The target is the EIIA type-2 domain of the fructose-specific PTS component EIIABC from Mycoplasma pneumoniae, part of a bacterial sugar uptake system. The site is largely helical, with hydrophobic patches set among charged and polar side chains.

Target sequence: PLLSAELFFNWTAKDFKDKTSFLKQACRVLQDKNCIKEEQIALTALKEREAQITTGIMSKLALPHMQSATVLKPFVAVFKVNNVDWQSLDNQPVKLIFLIGVPKDQGNLHLEFISQFSKLMLQDEFANKVPNIRSFNGLINLIDSF

The starting design, a 92-residue minibinder: QKNRDFTDKFKNPNLRELLRRLDEFVKLYKDVEDADDEDELDDIEEELEEAKRAFARALENAGLDRRKYQFLQAVAQQVVVDFGRALRRRRQ

Folding the sequences together gives this model.
Amino acid sequence: PLLSAELFFNWTAKDFKDKTSFLKQACRVLQDKNCIKEEQIALTALKEREAQITTGIMSKLALPHMQSATVLKPFVAVFKVNNVDWQSLDNQPVKLIFLIGVPKDQGNLHLEFISQFSKLMLQDEFANKVPNIRSFNGLINLIDSF
Amino acid sequence: QKNRDFTDKFKNPNLRELLRRLDEFVKLYKDVEDADDEDELDDIEEELEEAKRAFARALENAGLDRRKYQFLQAVAQQVVVDFGRALRRRRQ
Repeated sequence: PLLSAELFFNWTAKDFKDKTSFLKQACRVLQDKNCIKEEQIALTALKEREAQITTGIMSKLALPHMQSATVLKPFVAVFKVNNVDWQSLDNQPVKLIFLIGVPKDQGNLHLEFISQFSKLMLQDEFANKVPNIRSFNGLINLIDSF
Repeated sequence: QKNRDFTDKFKNPNLRELLRRLDEFVKLYKDVEDADDEDELDDIEEELEEAKRAFARALENAGLDRRKYQFLQAVAQQVVVDFGRALRRRRQ
């Protein structure tokens, strides 16, 4: 399972000026947790991907992701935040961020995660509840209820 | 052990077809990573273009409300963007 309690961060007490300021701090923490080798390489990869099309699709969620040699093992890190502007397609700020990293040679795991999570998001109850989860156990319990 | 593929939980058969098309999109991405030569990459790119057309038709057939339509359209665009990035990396 890609989701883990060790990569769940409650950052609701932090203020982020913009997407870039969030990503900078996230990459630093992910380097400290040994998820990535070099925070600046990860930041550049994430920013380049976001520049193609925002990963803020709807329901106050964002799914930033990268496939990069700086990623040591596949991971999903979850950040609960206080309304960060992600230039989302629905013009809403985000409250929950799933940051996905895969190594250069490890295929489509980020897209598999996005695909299955998307199926959950088609269920209105899940979409309405997931941005408001408050803990890793809360997230897992919500997913498991479906 | 139950399979956690959520596609079969939906009653609308056109929506189920659409979600299967999304899964096929995702599987093609792995084929890019596993390709051995340019001929395989060319074949995969043709499959990608067919998959894009099939997804677009399935999306129109699914009868989704505006929120779900826009959401899946956006998800597919995420996949297409990632696919294009992978193809460019393999062809450098």

All structures and outcomes here come from computer modelling, not from measurement.

At the start, the binder's helix 1 lies along target residues L111, S115 and K119. Its helix 3 runs from the target's L122 past I57 to R49, and its N-terminal loop rests near the target's K119 and L120.

What happens with F10V+V26F, in the binder's loop and helix 1?

Result: The mutant comes out slightly behind the start in the prediction. Binder F10 lies against target L122 and Q123, whereas the shorter valine finds no steady partner. At position 26, phenylalanine keeps target E112 but trades L111 for N108. Binder D5 and F6 also lose contacts, so a less well seated loop may contribute.

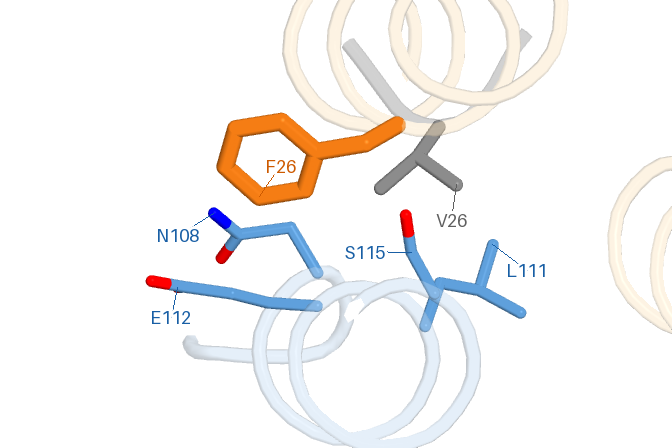
V26F beside target N108, L111, E112 and S115, with the old side chain gray, the new one orange and target residues blue. Here and below, any dashes link polar atoms that lie close in one sampled model; some don't hold up in repeat predictions, and the text doesn't count them.

How does F6R+F10E+R85A fare?

Result: It scores about level with the start. The charged replacements give up the loop's aromatic packing against target K119, L120, L122 and Q123. On helix 3, alanine removes a positive charge from beside target R49, while binder N3 gains a hydrogen bond to target E125. Gains and losses may cancel, and the start stays in place.

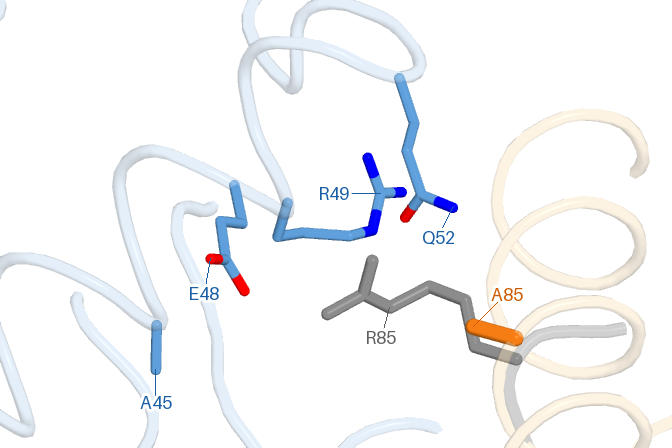
R85A near target E48, R49 and Q52.

What does L72M do on helix 3?

Result: It slightly outperforms the start in silico and becomes the best design so far. Both leucine and methionine touch target L122, but binder K68 now hydrogen-bonds to that residue's backbone. The flexible, unbranched methionine may let this end of the helix settle more comfortably.

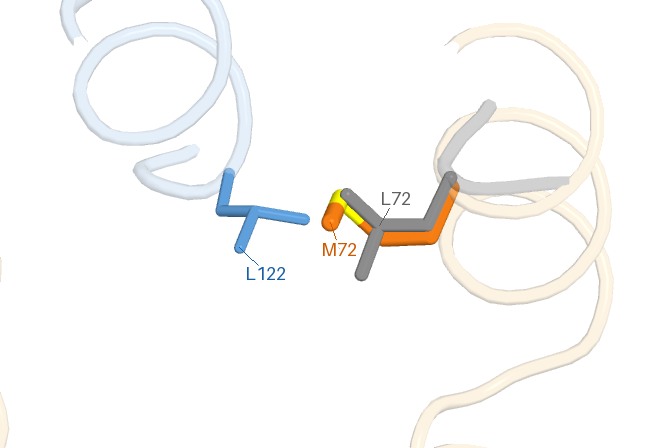
L72M next to target L122.

With M72 in place, what about Q1M+F6I in the loop?

Result: This is a slightly better predicted binder, and both changes carry forward. Binder Q1 only grazes target L3, while methionine reaches a mostly hydrophobic patch of target F113, Q116, F117, L120 and I143. Isoleucine at 6 keeps target K119 and L120 but lets go of Q116. Covering the patch plausibly helps, though neither change is tested alone.

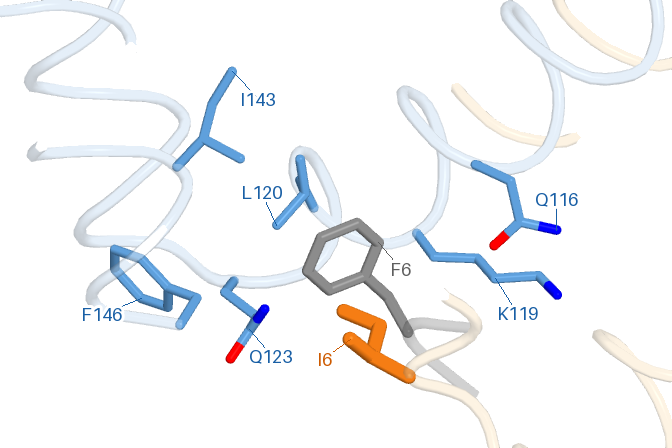
F6I among target Q116, K119 and L120.

Where does V26F+Y29H+R89Q land?

Result: It scores slightly below the best design so far. Binder Y29 and R89 each hydrogen-bond to target Q67, and neither shorter replacement keeps that bond. Histidine also loses target H110, while phenylalanine at 26 gives up target N108 and picks up S115. Any of these shifts could account for the dip.

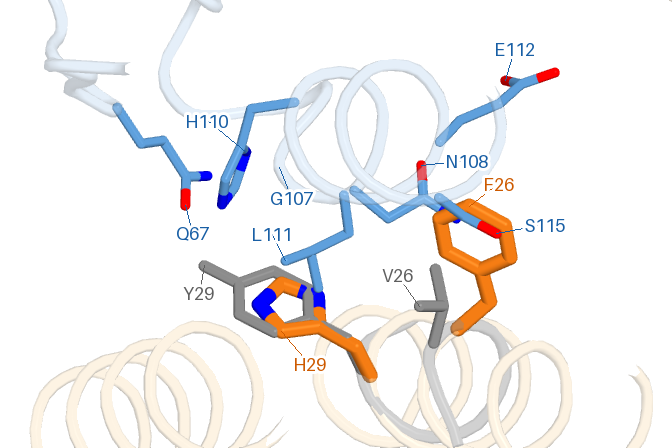
Y29H and V26F with target Q67, N108, H110 and L111.

What comes of I6F+T7K+Q70R?

Result: The prediction hardly moves, and the changes are not kept. Phenylalanine at 6 covers target K119 and L120 just as isoleucine does. Lysine at 7 loses threonine's hydrogen bond to target K119, and arginine at 70, on helix 3, loses a faint touch on target M58. Neither contact appears essential in this combination.

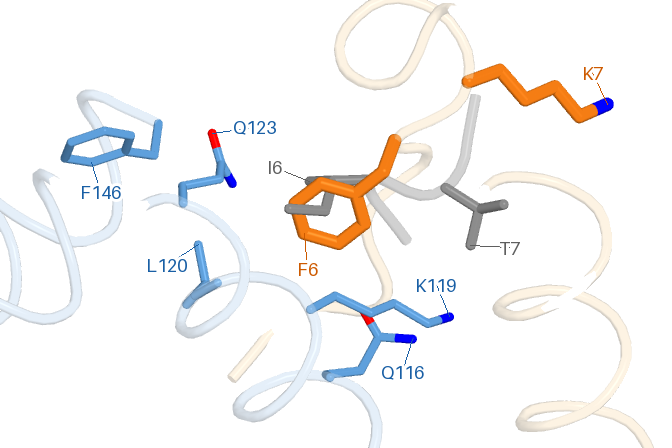
I6F and T7K near target Q116, K119 and L120.

How does K27E+V79L compare?

Result: It roughly ties with the best design so far, which stands. On helix 3, leucine meets the same target residue as valine, L111, so its extra carbon finds no new partner. On helix 1, glutamate at 27 sits near target E112, a potentially repulsive pairing, while binder K2 gains a salt bridge to that same residue.

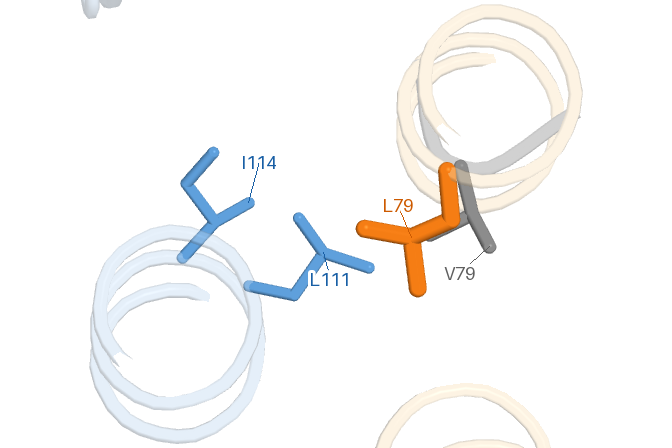
V79L beside target L111 and I114.

What is the effect of T7E+R85Y?

Result: The mutant underperforms the best design so far in silico. Locally, both changes look reasonable: glutamate turns a hydrogen bond with target K119 into a salt bridge, and tyrosine replaces the like-charge approach to target R49 with a hydrogen bond to E48. The cost may lie elsewhere, since binder M1 loses target F113, F117 and I143.

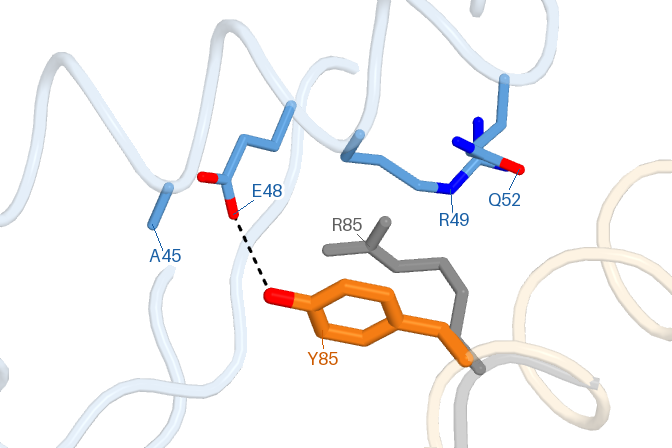
R85Y with target E48, R49 and Q52.

What if helix 3 carries a much larger side chain, with A74W?

Result: It scores about the same and is not retained. Alanine touches only target I57, whereas tryptophan also reaches I53, T55, L63, H65, L89 and I114 and hydrogen-bonds to the backbone of T54. Meanwhile, binder M1 leaves target F113, Q116 and F117. There seems to be room for bulk here, but filling it brings no net predicted gain.

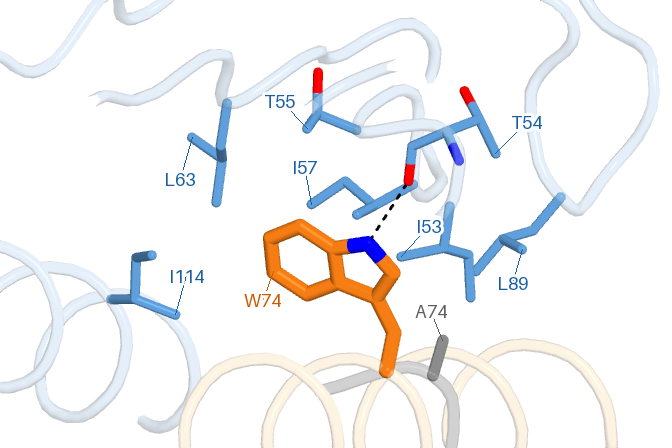
A74W among target I53, T54, I57, L63 and I114.

How does V81L+D82Q do, farther along helix 3?

Result: It is a poorer predicted binder than the best design so far. Binder D82 forms a salt bridge with target R49, which neutral glutamine loses despite keeping the hydrogen bond to target H65. Leucine at 81 stays on target R49 and Q52 but drops I53. The missing charge pair is a likely cause, although the two changes cannot be separated.

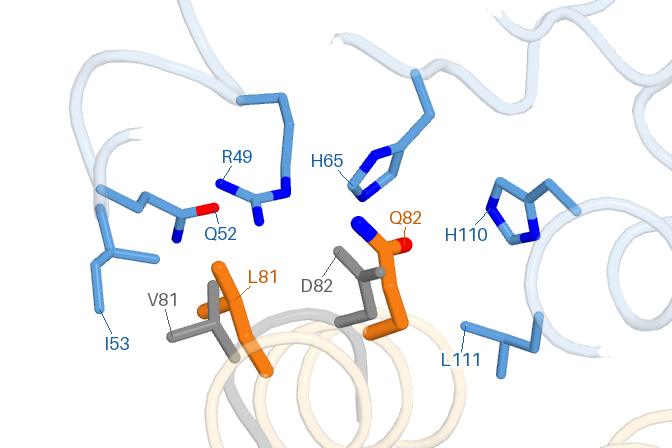
D82Q and V81L near target R49, Q52, I53 and H65.

What does R85L do by itself?

Result: The prediction is essentially unchanged, and arginine stays. Leucine rests against target Q52 and removes the positive charge next to target R49, but it also gives up arginine's packing there. The apparent repulsion may cost little, or the packing may offset it.

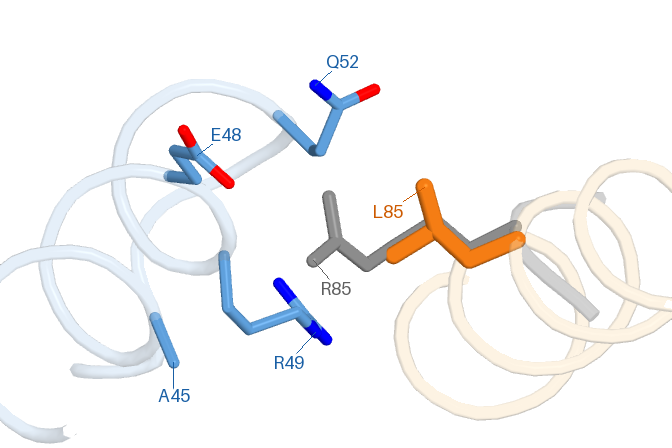
R85L beside target R49 and Q52.

And R4P+Y29H+R85A?

Result: This mutant comes out about even, so the best design so far holds. Proline removes binder R4's hydrogen bonds to the target backbone at I143 and F146. Histidine keeps only target N108 and L111, and alanine just brushes target Q52. The contacts do not explain why so much can go at so little cost.

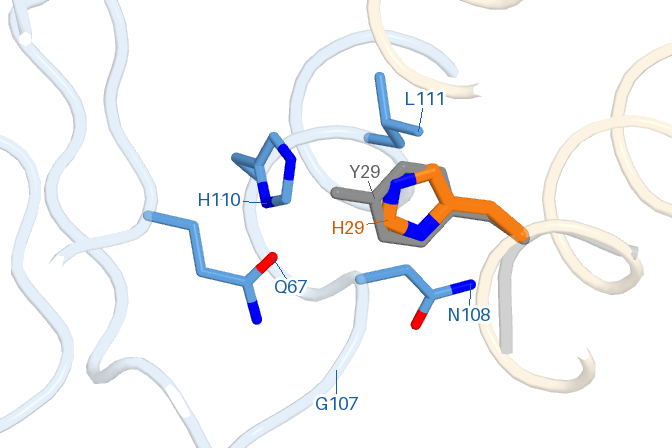
Y29H with target Q67, N108, H110 and L111.

How does an aromatic ring fare at position 72, with M72F?

Result: It performs on a par with methionine in silico, and M72 remains. Phenylalanine keeps target L122 and adds S118, while binder M1 moves from target F113, Q116 and F117 toward F136 and I140. Leucine, methionine and phenylalanine all reach target L122, suggesting that this spot accepts several hydrophobic shapes.

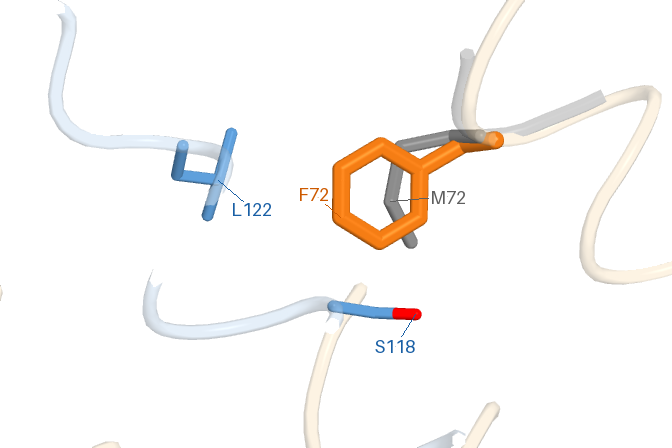
M72F next to target S118 and L122.

What happens with N3L+L15V+Q78N?

Result: The mutant comes out ahead in the prediction and becomes the best design so far. Binder N3 has no steady partner, but leucine there settles onto target F113, Q116, F117 and I143, as binder M1 shifts to target I140. Asparagine at 78 keeps the hydrogen bonds to target R49 and the T54 backbone, adds one from its own backbone to R49, and loses I57. Valine at 15 gives up only a marginal touch on target L122. Fuller hydrophobic cover and a closer polar fit are both plausible reasons, but no change is isolated.

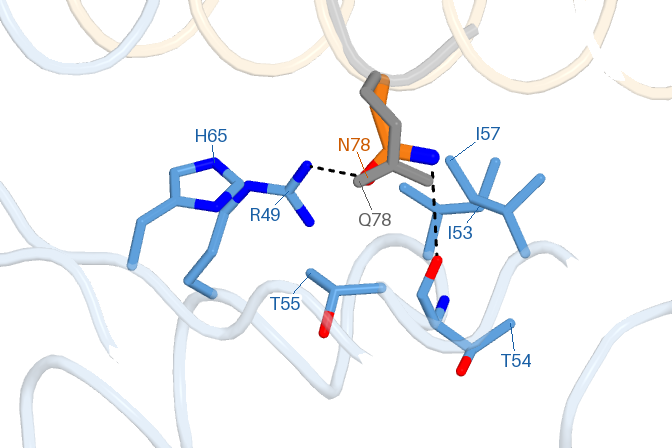
Q78N among target R49, T54 and I57.

On this new background, what does Q70R+R85L do?

Result: It scores neither clearly above nor below, and is not adopted. Binder Q70 lies against target M58, which arginine only skims. Leucine at 85 removes the like charge near target R49, along with a hydrogen bond to target Q52. Both positions again look tolerant.

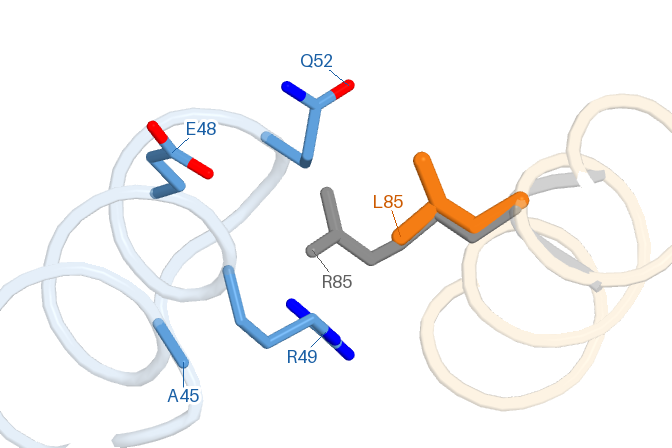
R85L near target A45, E48, R49 and Q52.

Where does R4P+K27E come out?

Result: It is a comparable predicted binder, leaving the best design so far unchanged. Proline exchanges binder R4's salt bridge to target D144 for nonpolar contact with target I143, perhaps an even trade. Position 27 makes no lasting contact as either lysine or glutamate, which fits its apparent indifference to charge.

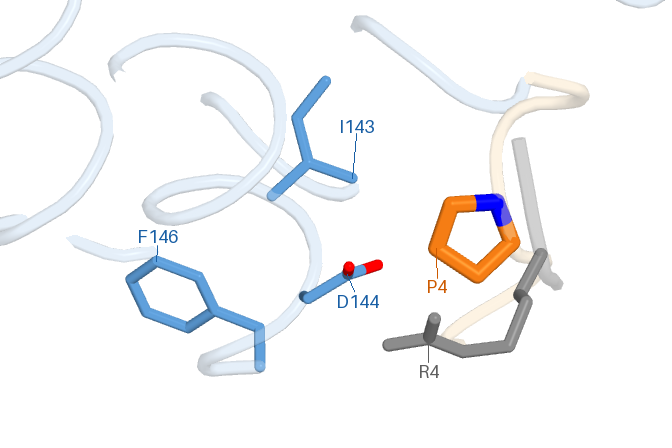
R4P beside target I143, D144 and F146.

The best design overall carries Q1M+N3L+F6I+L15V+M72 in place of L72, together with Q78N. It comes out far ahead of the start in the prediction, with a confidently modelled interface.

Its sequence: MKLRDITDKFKNPNVRELLRRLDEFVKLYKDVEDADDEDELDDIEEELEEAKRAFARALENAGLDRRKYQFMQAVAQNVVVDFGRALRRRRQ

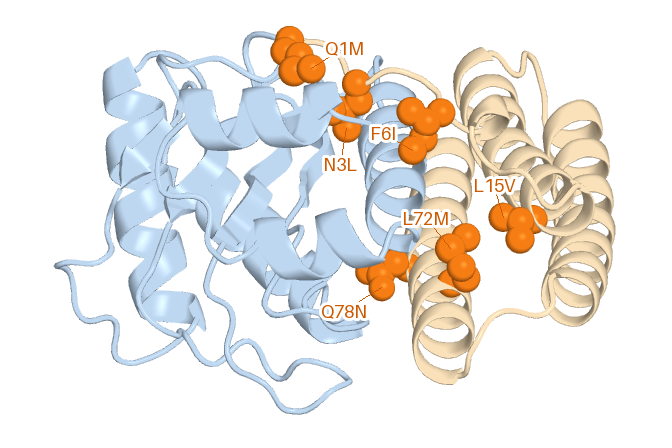
The whole final complex, with the target pale blue, the binder pale orange and side chains that differ from the start as orange spheres.

For this target, the predictions favor hydrophobic side chains at the binder's N-terminus, with M1 and L3 covering the target patch of F113, F117, I140 and I143, though each arrives alongside other changes. The nonpolar middle of the interface has binder V26, Y29 and V79 on target L111, binder F71 on target I57 and M58, and binder M72 on target L122, where methionine has a slight edge over leucine.

The favored design also answers the target's positive charges. Binder D5 and D23 pair with target K119, while target R49 meets an acid at binder position 82 and a hydrogen-bonding amide at 78.

The combinations to avoid in the predictions are V81L+D82Q and T7E+R85Y. Both mutants containing V26F also slip slightly, so valine is the safer choice there. Binder positions 4, 27 and 70 tolerate the changes tried, and 85 accepts alanine or leucine. Extra bulk at 74 or 79 brings no predicted benefit, even when it touches more of the target.